Side-chain requirements for an antibody against a Dehalococcoidia protein

The target is a pyridoxamine 5'-phosphate oxidase N-terminal domain-containing protein from a Dehalococcoidia bacterium, and the sequence used may be a single domain of it. The site spans strands, loops and flanking helices, where acidic side chains lie among nonpolar patches. The binder is an antibody Fv. All structures and outcomes here are computed, so the effects are plausible predictions that no measurement has confirmed.

Target sequence: MITASLAKFLTDFHKGVLSTRRKNGGSQLSIVTVGLVDDEICFSITERRSKFYNLMRDPICSLLVSQDDWWGYIVVEGEASLQGSFNTDPETLRNLHRTVYRETAGKDHPDWGEFDQAMIDDQRVVVSIEPETVYGTALN

Starting design: VH: EVQLQQSGAELVKAGASVKLSCPASGLRSSFSFSHWVKQRPEQGLEWIGRIFPAFGDTKFDPKFQGKATITADTSSNTAYLQLSSLTSEDTAVYYCARSKQGPREYWGQGTTLTVSS VL: DIQMTQSSSSFSVSLGDRVTITCKATEDRSYLRAWYQQKPGSAPRLLISGTSRLRTGVPSRFSGSGSGKDYTLSITSLQTEDVATYYCQQMPLDQVTFGGGTKLEIK

Co-folded model of the target and the binder:
Amino acid sequence: MITASLAKFLTDFHKGVLSTRRKNGGSQLSIVTVGLVDDEICFSITERRSKFYNLMRDPICSLLVSQDDWWGYIVVEGEASLQGSFNTDPETLRNLHRTVYRETAGKDHPDWGEFDQAMIDDQRVVVSIEPETVYGTALN
Amino acid sequence: EVQLQQSGAELVKAGASVKLSCPASGLRSSFSFSHWVKQRPEQGLEWIGRIFPAFGDTKFDPKFQGKATITADTSSNTAYLQLSSLTSEDTAVYYCARSKQGPREYWGQGTTLTVSS
Amino acid sequence: DIQMTQSSSSFSVSLGDRVTITCKATEDRSYLRAWYQQKPGSAPRLLISGTSRLRTGVPSRFSGSGSGKDYTLSITSLQTEDVATYYCQQMPLDQVTFGGGTKLEIK
Repeated sequence: MITASLAKFLTDFHKGVLSTRRKNGGSQLSIVTVGLVDDEICFSITERRSKFYNLMRDPICSLLVSQDDWWGYIVVEGEASLQGSFNTDPETLRNLHRTVYRETAGKDHPDWGEFDQAMIDDQRVVVSIEPETVYGTALN
Repeated sequence: EVQLQQSGAELVKAGASVKLSCPASGLRSSFSFSHWVKQRPEQGLEWIGRIFPAFGDTKFDPKFQGKATITADTSSNTAYLQLSSLTSEDTAVYYCARSKQGPREYWGQGTTLTVSS
Repeated sequence: DIQMTQSSSSFSVSLGDRVTITCKATEDRSYLRAWYQQKPGSAPRLLISGTSRLRTGVPSRFSGSGSGKDYTLSITSLQTEDVATYYCQQMPLDQVTFGGGTKLEIK
């Protein structure tokens, strides 16, 4: 469940560090741009990146989102759900990518046709995390 | 652990409507499809349709257009199948299914619907 | 309309047999393919996704393979508990299609 303070923080800050589990059990860290959609924390990745394969094998992940000055941050732990061409029809996937873009960028894309084609060409996948555990200095 | 706990068996008269439910636990994402599948006695599986709960967006097999309505309540993590103008052809077991990472990974136990004349 | 064709509606088999069930898909997309097992009175169980990816808890005597639009489910040493109906499935771009099913029956 996302609290009002977490929702406010994610409206202002979108750059996060995602931790996924490697096959050997180690952590893989990467940068993602996040947005809040319907109480889910969402971001886009490509099918050919390590984080995609890690999440397909093990959906447990952690996400840190920080203020620009690093004095305030939140950490979200939970399980990821993935929507891509492998499990989602083109029309739903297009709508999902557009919605995630609006929430990460805070605006409409200037050319949705170009955006839609880029999502297809890059084989983009939407990752969504329902928060199970949330902590951090920016929630008090 | 994910569990889909479908509503109990229904005996309904021809011409009526019925609404079947599929509350889920262990999987709360509105970003996972909820599917409904029909199986008449001693017959194969028929996909009815699905909903993407975050958008309320539905798709149906053409055979079920006008017969079936699929809805979801994200606050209760429950998907619903409503069937209208019931006939004996609607007598079947109805399964709900959800996916997290792949094709329909989790299935409910099925709800038996019997349509009486 | 998208169509799925399974090799047979039933097979008479003996315990220990190698059994192969084939399915022809309308599209060559390996990650959209799956095999399900269904026993009488039970919901279907996902055995294989992505043409060959065996699901956790499924015995290793099950395997999947495929080339182009054709893919198969193989059981290398049939056990009593493998007597069931098997369905192939492909998720087309705008709807889901199951094959007609192949029932295994002990001779």

Numbering runs sequentially along each chain. Binder residues are marked VH or VL, and unmarked residues belong to the target.

Trial 1 changes F to L at position 31 of VH, with R to Y at position 53 and L to K at position 93 of VL. Predicted affinity rises sharply over the starting design, and all three mutations are kept. In CDR-H1, VH F31 lies against V37, E40, C42, L96 and S128; leucine retains V37, E40 and the backbone hydrogen bond to Q83. VL 53 loses a marginal contact with M56 and VL 93 leaves P90, neither finding a stable partner. These contacts do not explain the gain.

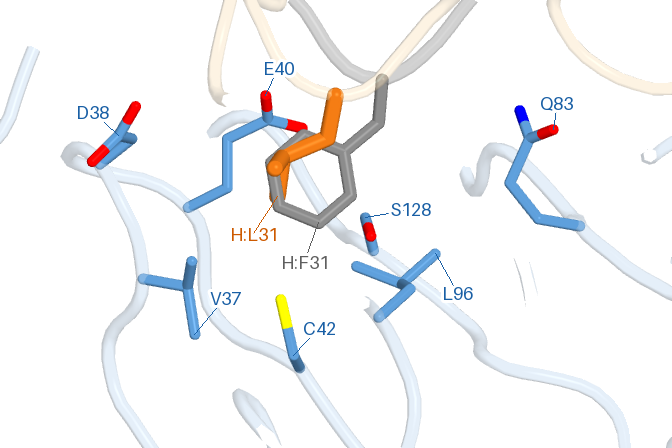
VH F to L at position 31 near V37, E40 and Q83, with the old side chain gray, the new one orange and target residues blue. In every panel, a dashed line is a polar contact in that particular model; the text goes by what most predictions agree on, which may be fewer bonds.

Trial 2 makes two VH mutations, R to V at position 28 and S to D at position 29, and is predicted to bind far worse than the best design so far. The backbone bond from VH 28 to E130 survives. VH S29, however, hydrogen-bonds to E40, whereas aspartate bonds to S81 and places a negative charge beside E40. Repulsion is a plausible cause, though removing the arginine may also matter.

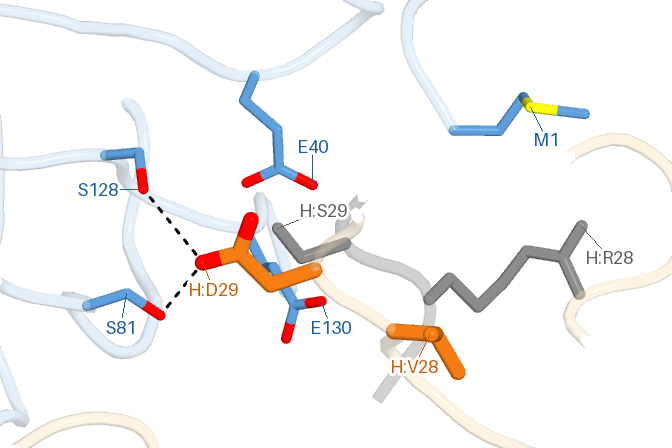
VH R to V at position 28 and S to D at position 29, near E40, S81 and E130.

Trial 3 pairs K to R at position 100 of VH with M to I at position 91 of VL. It comes out ahead in the prediction, and both mutations carry forward. In CDR-H3, arginine preserves the lysine's contacts with E79, S81 and L82, reaches P59 and A80, and forms salt bridges with E79 and E130. Its broad guanidinium group seems suited to these carboxylates. VL I91 also rests against N87, which methionine only grazes, so either mutation could contribute.

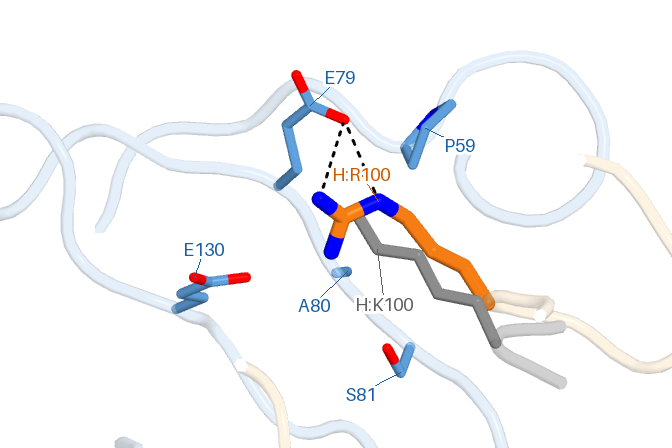
VH K to R at position 100, with P59, E79, S81 and E130.

In trial 4, VH receives L to Y at position 31 and F to S at position 33. Predicted affinity falls steeply. Beforehand, VH L31 sits against V37, E40 and S128, and VH F33 against Q83 and T88. The variant cannot be placed reliably on the target, so its contacts are unknown. Crowding by tyrosine and loss of the VH 33 ring are only possible explanations.

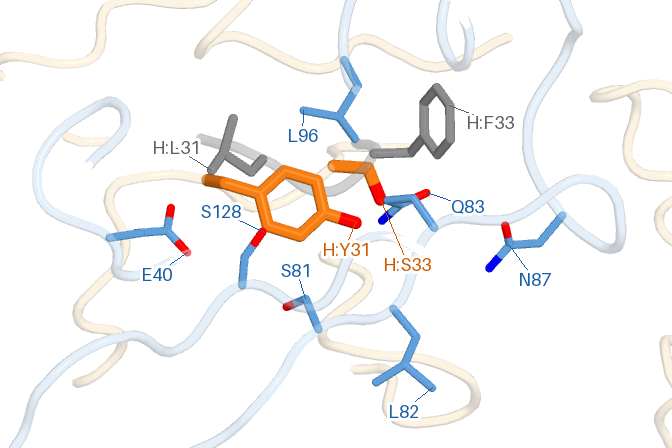
VH L to Y at position 31 and F to S at position 33, overlaid on the earlier pose near E40, Q83 and S128.

Trial 5 combines L to R at position 31 of VH with Y to W at position 31 of VL, and is predicted to destabilize the complex greatly. Arginine gains a salt bridge with D38 but gives up packing against E40 and S128, while the bonds from VH S30 to D38 and VH R28 to E130 disappear. Tryptophan adds Y53 and M56 to the contacts with F52 and F86 but loses the hydrogen bond to E47. The additions apparently fail to repay the losses.

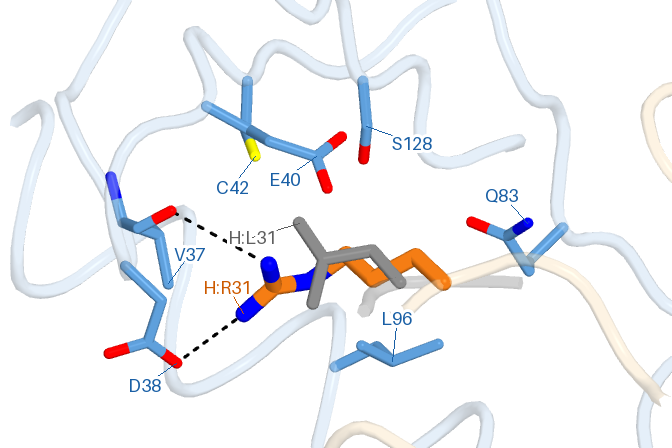
VH L to R at position 31, among V37, D38, E40 and S128.

Trial 6 introduces S to T at position 30 and F to Y at position 33 of VH. The variant is predicted to bind better and becomes the best design so far. Threonine keeps serine's bonds to D38 and E40. Tyrosine leaves Q83, stays against T88 and hydrogen-bonds to both the backbone and side chain of D89. VH K59 also gains a salt bridge with D89, and VH D57 no longer lies near that acid, although VH R100 loses P59. Better pairing around D89 is a likely explanation, but neither mutation is tested alone.

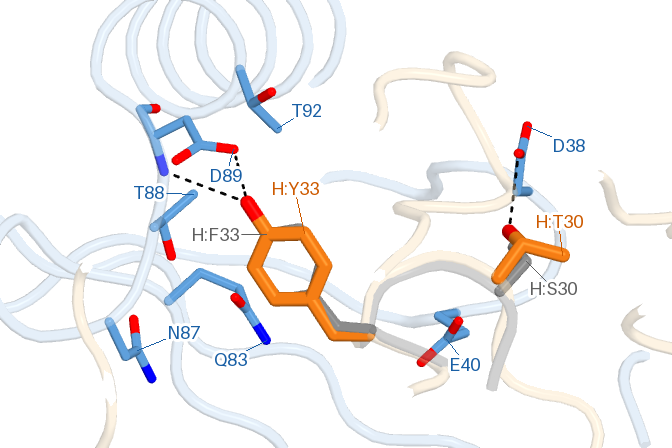
VH S to T at position 30 and F to Y at position 33, with D38, E40, T88 and D89.

Trial 7 changes Y to F at position 33 and D to S at position 57 of VH, plus K to R at position 93 of VL. It comes out far behind in the prediction. Without its hydroxyl, VH 33 still meets T88 but no longer bonds to D89, and the VH K59 salt bridge goes too. VH 57 keeps its bond to T92, while VL 93 trades contact with F86 for a bond to the S85 backbone. The result again points to D89, without excluding the other mutations.

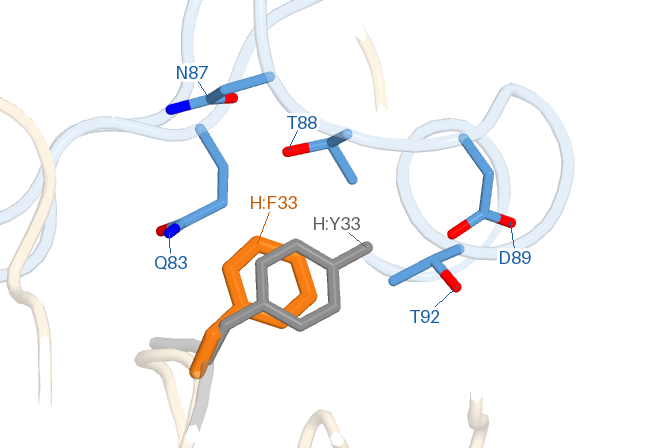
VH Y to F at position 33, beside T88, D89 and T92.

Trial 8 alters VH with S to R at position 29, T to N at position 30 and G to L at position 102. Predicted affinity falls by a wide margin. Arginine replaces serine's hydrogen bond to E40 with salt bridges to E40 and E130, but asparagine loses threonine's bonds to D38 and E40. Leucine finds no lasting partner where glycine skims N87, and the backbone bond between VH R100 and L82 breaks. Added charge pairing seems unable to offset the lost hydrogen bonds.

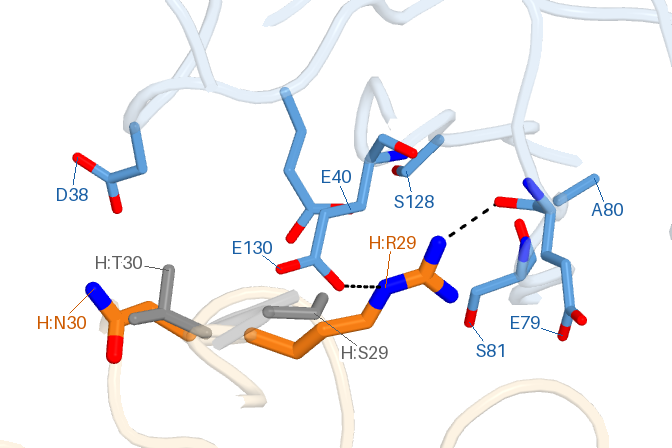
VH S to R at position 29 and T to N at position 30, near D38, E40 and E130.

Trial 9, F to Q at position 52 and F to A at position 55 of VH, is predicted to bind much worse. Together these CDR-H2 rings cover Q83, T92, N95 and L96. Glutamine only brushes Q83, alanine makes no persistent contact, and CDR-H1 loses bonds to D38, E40 and E130. The rings probably bury surface and help seat the neighboring loop.

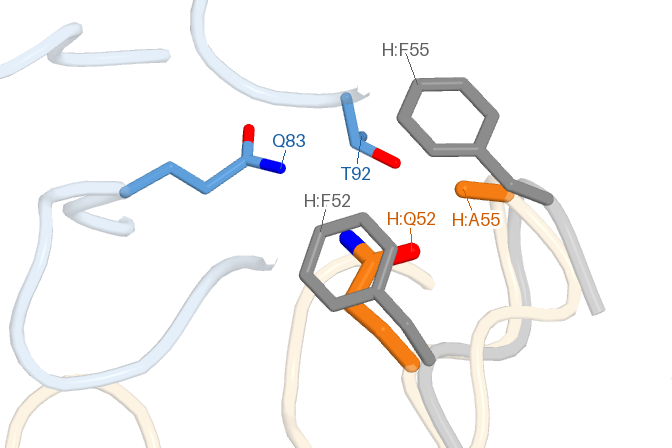
VH F to Q at position 52 and F to A at position 55 near Q83 and T92, with the earlier binder overlaid on the new pose.

Trial 10 joins A to K at position 54 of VH with Y to F at position 31 of VL. Predicted affinity is essentially unchanged, and neither mutation is kept. Lysine forms a salt bridge with D38, which alanine scarcely reaches, while VH F55 loses T92. Phenylalanine drops the bond to E47 but stays against F52, Y53, M56 and F86. The effects may each be small, or they may cancel.

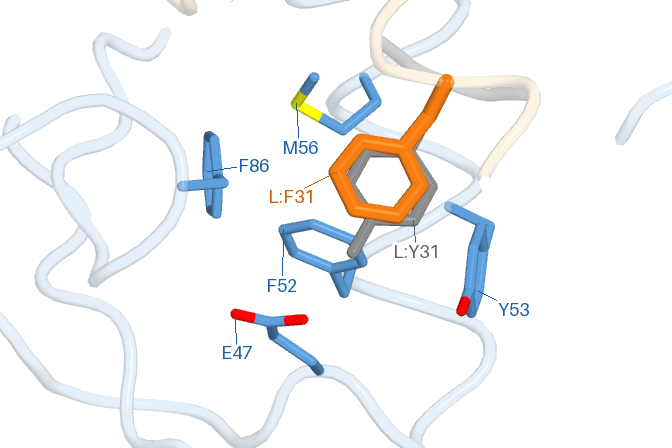
VL Y to F at position 31, with E47, F52, Y53, M56 and F86.

Trial 11 couples Q to P at position 101 of VH with Y to F at position 31 of VL, and is predicted to destabilize the complex severely. Glutamine bonds to the L55 backbone and to N87, and lies against M56, P59 and L82. Proline, which lacks a backbone NH, only rests against N87. The binder repositions, and VL 31 loses E47, F52 and Y53. Since the same VL mutation is tolerated in trial 10, proline is the likelier cause.

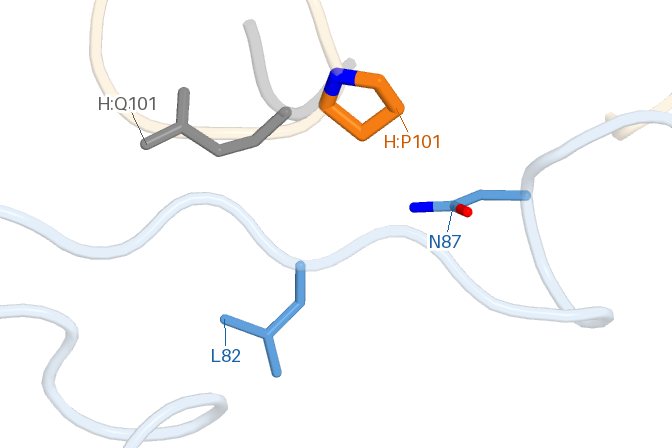
VH Q to P at position 101 near L82 and N87, with the earlier binder overlaid on the new pose.

In trial 12, VH takes S to Y at position 32 and D to T at position 57, and the variant comes out behind in the prediction. Serine lightly touches S81 and Q83, whereas tyrosine bonds to E130. Threonine retains the T92 bond and adds contact with E91. The binder settles differently, gaining a salt bridge from VH R28 to D39 but losing CDR-H1 backbone bonds to E40, Q83 and E130. The bulkier tyrosine may displace this loop.

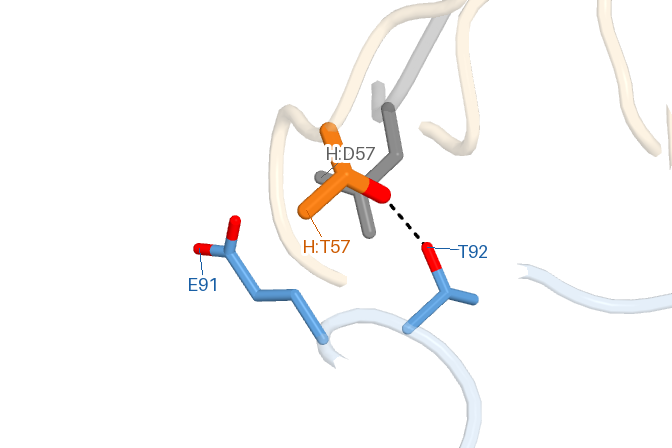
VH D to T at position 57, beside E91 and T92.

Trial 13 combines A to K at position 54 and D to T at position 57 of VH. Predicted affinity falls. Lysine again pairs with D38, and threonine again meets E91 and T92, but VH K59 loses its salt bridge to D89, VH T30 its backbone bond to E40, and VH Q101 its contact with M56. Every variant replacing VH D57 fares worse, which suggests that aspartate helps organize its neighbors, although it never changes alone.

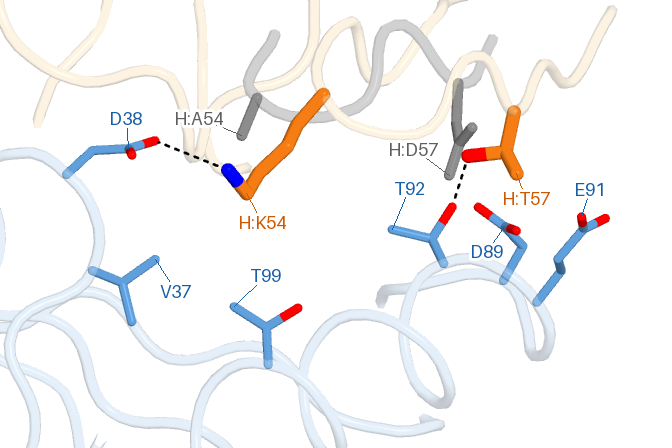
VH A to K at position 54 and D to T at position 57, with D38, D89, E91 and T92.

Trial 14 changes F to I at position 52 and R to N at position 100 of VH, and is predicted to bind far worse. Isoleucine loses the ring's contacts with Q83 and T92, and the short, neutral asparagine loses E79, S81 and L82. The binder moves and CDR-H1 sheds bonds, consistent with either or both original residues acting as anchors.

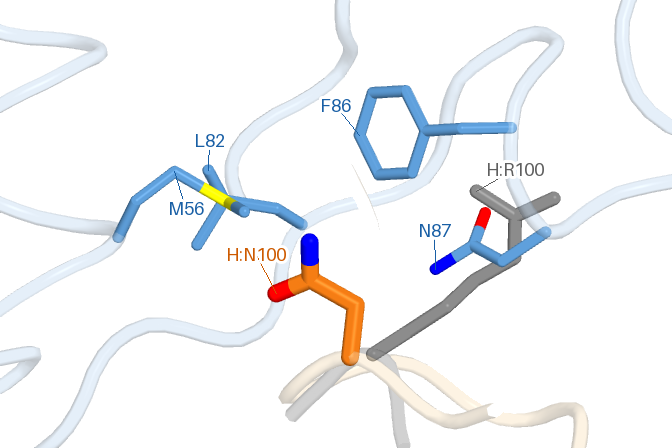
VH R to N at position 100 with M56, L82, F86 and N87, and the earlier binder overlaid on the new pose.

The best design overall is that of trial 6, which also carries the mutations of trials 1 and 3. Its interface is confidently modelled, and it is predicted to bind far better than the starting design.

Final design: VH: EVQLQQSGAELVKAGASVKLSCPASGLRSTLSYSHWVKQRPEQGLEWIGRIFPAFGDTKFDPKFQGKATITADTSSNTAYLQLSSLTSEDTAVYYCARSRQGPREYWGQGTTLTVSS VL: DIQMTQSSSSFSVSLGDRVTITCKATEDRSYLRAWYQQKPGSAPRLLISGTSYLRTGVPSRFSGSGSGKDYTLSITSLQTEDVATYYCQQIPKDQVTFGGGTKLEIK

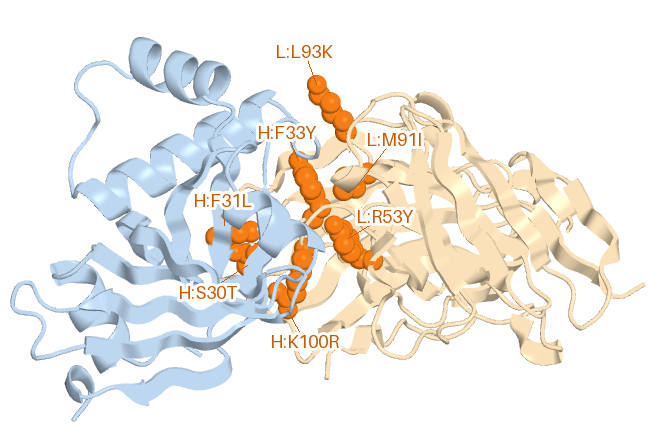
The whole final complex, with the target pale blue, the binder pale orange and side chains that differ from the start as orange spheres.

The predictions favor a binder that meets this target's acids with well-placed hydrogen bonds and positive charges. In CDR-H1, that means small hydroxyl residues at VH 29 and 30 for E40 and D38, leucine at VH 31 against V37, and tyrosine at VH 33 for D89. VH R50 and VH K59 also pair with D89, while VH D57 bonds to T92. Aromatic rings at VH 52 and 55 cover the surface around T92, arginine at VH 100 pairs with E79, and glutamine at VH 101 reaches L55 and M56. VL contributes a tyrosine, or possibly phenylalanine, at position 31 against F52, Y53, M56 and F86.

With the caution that mutations are always tested in groups, the predictions disfavor an acid beside E40, large polar residues at VH 31 or 32, removal of the CDR-H2 rings, replacement of VH D57, asparagine at VH 100 and proline at VH 101. They also give no advantage to new salt bridges that come at the expense of the existing CDR-H1 hydrogen bonds.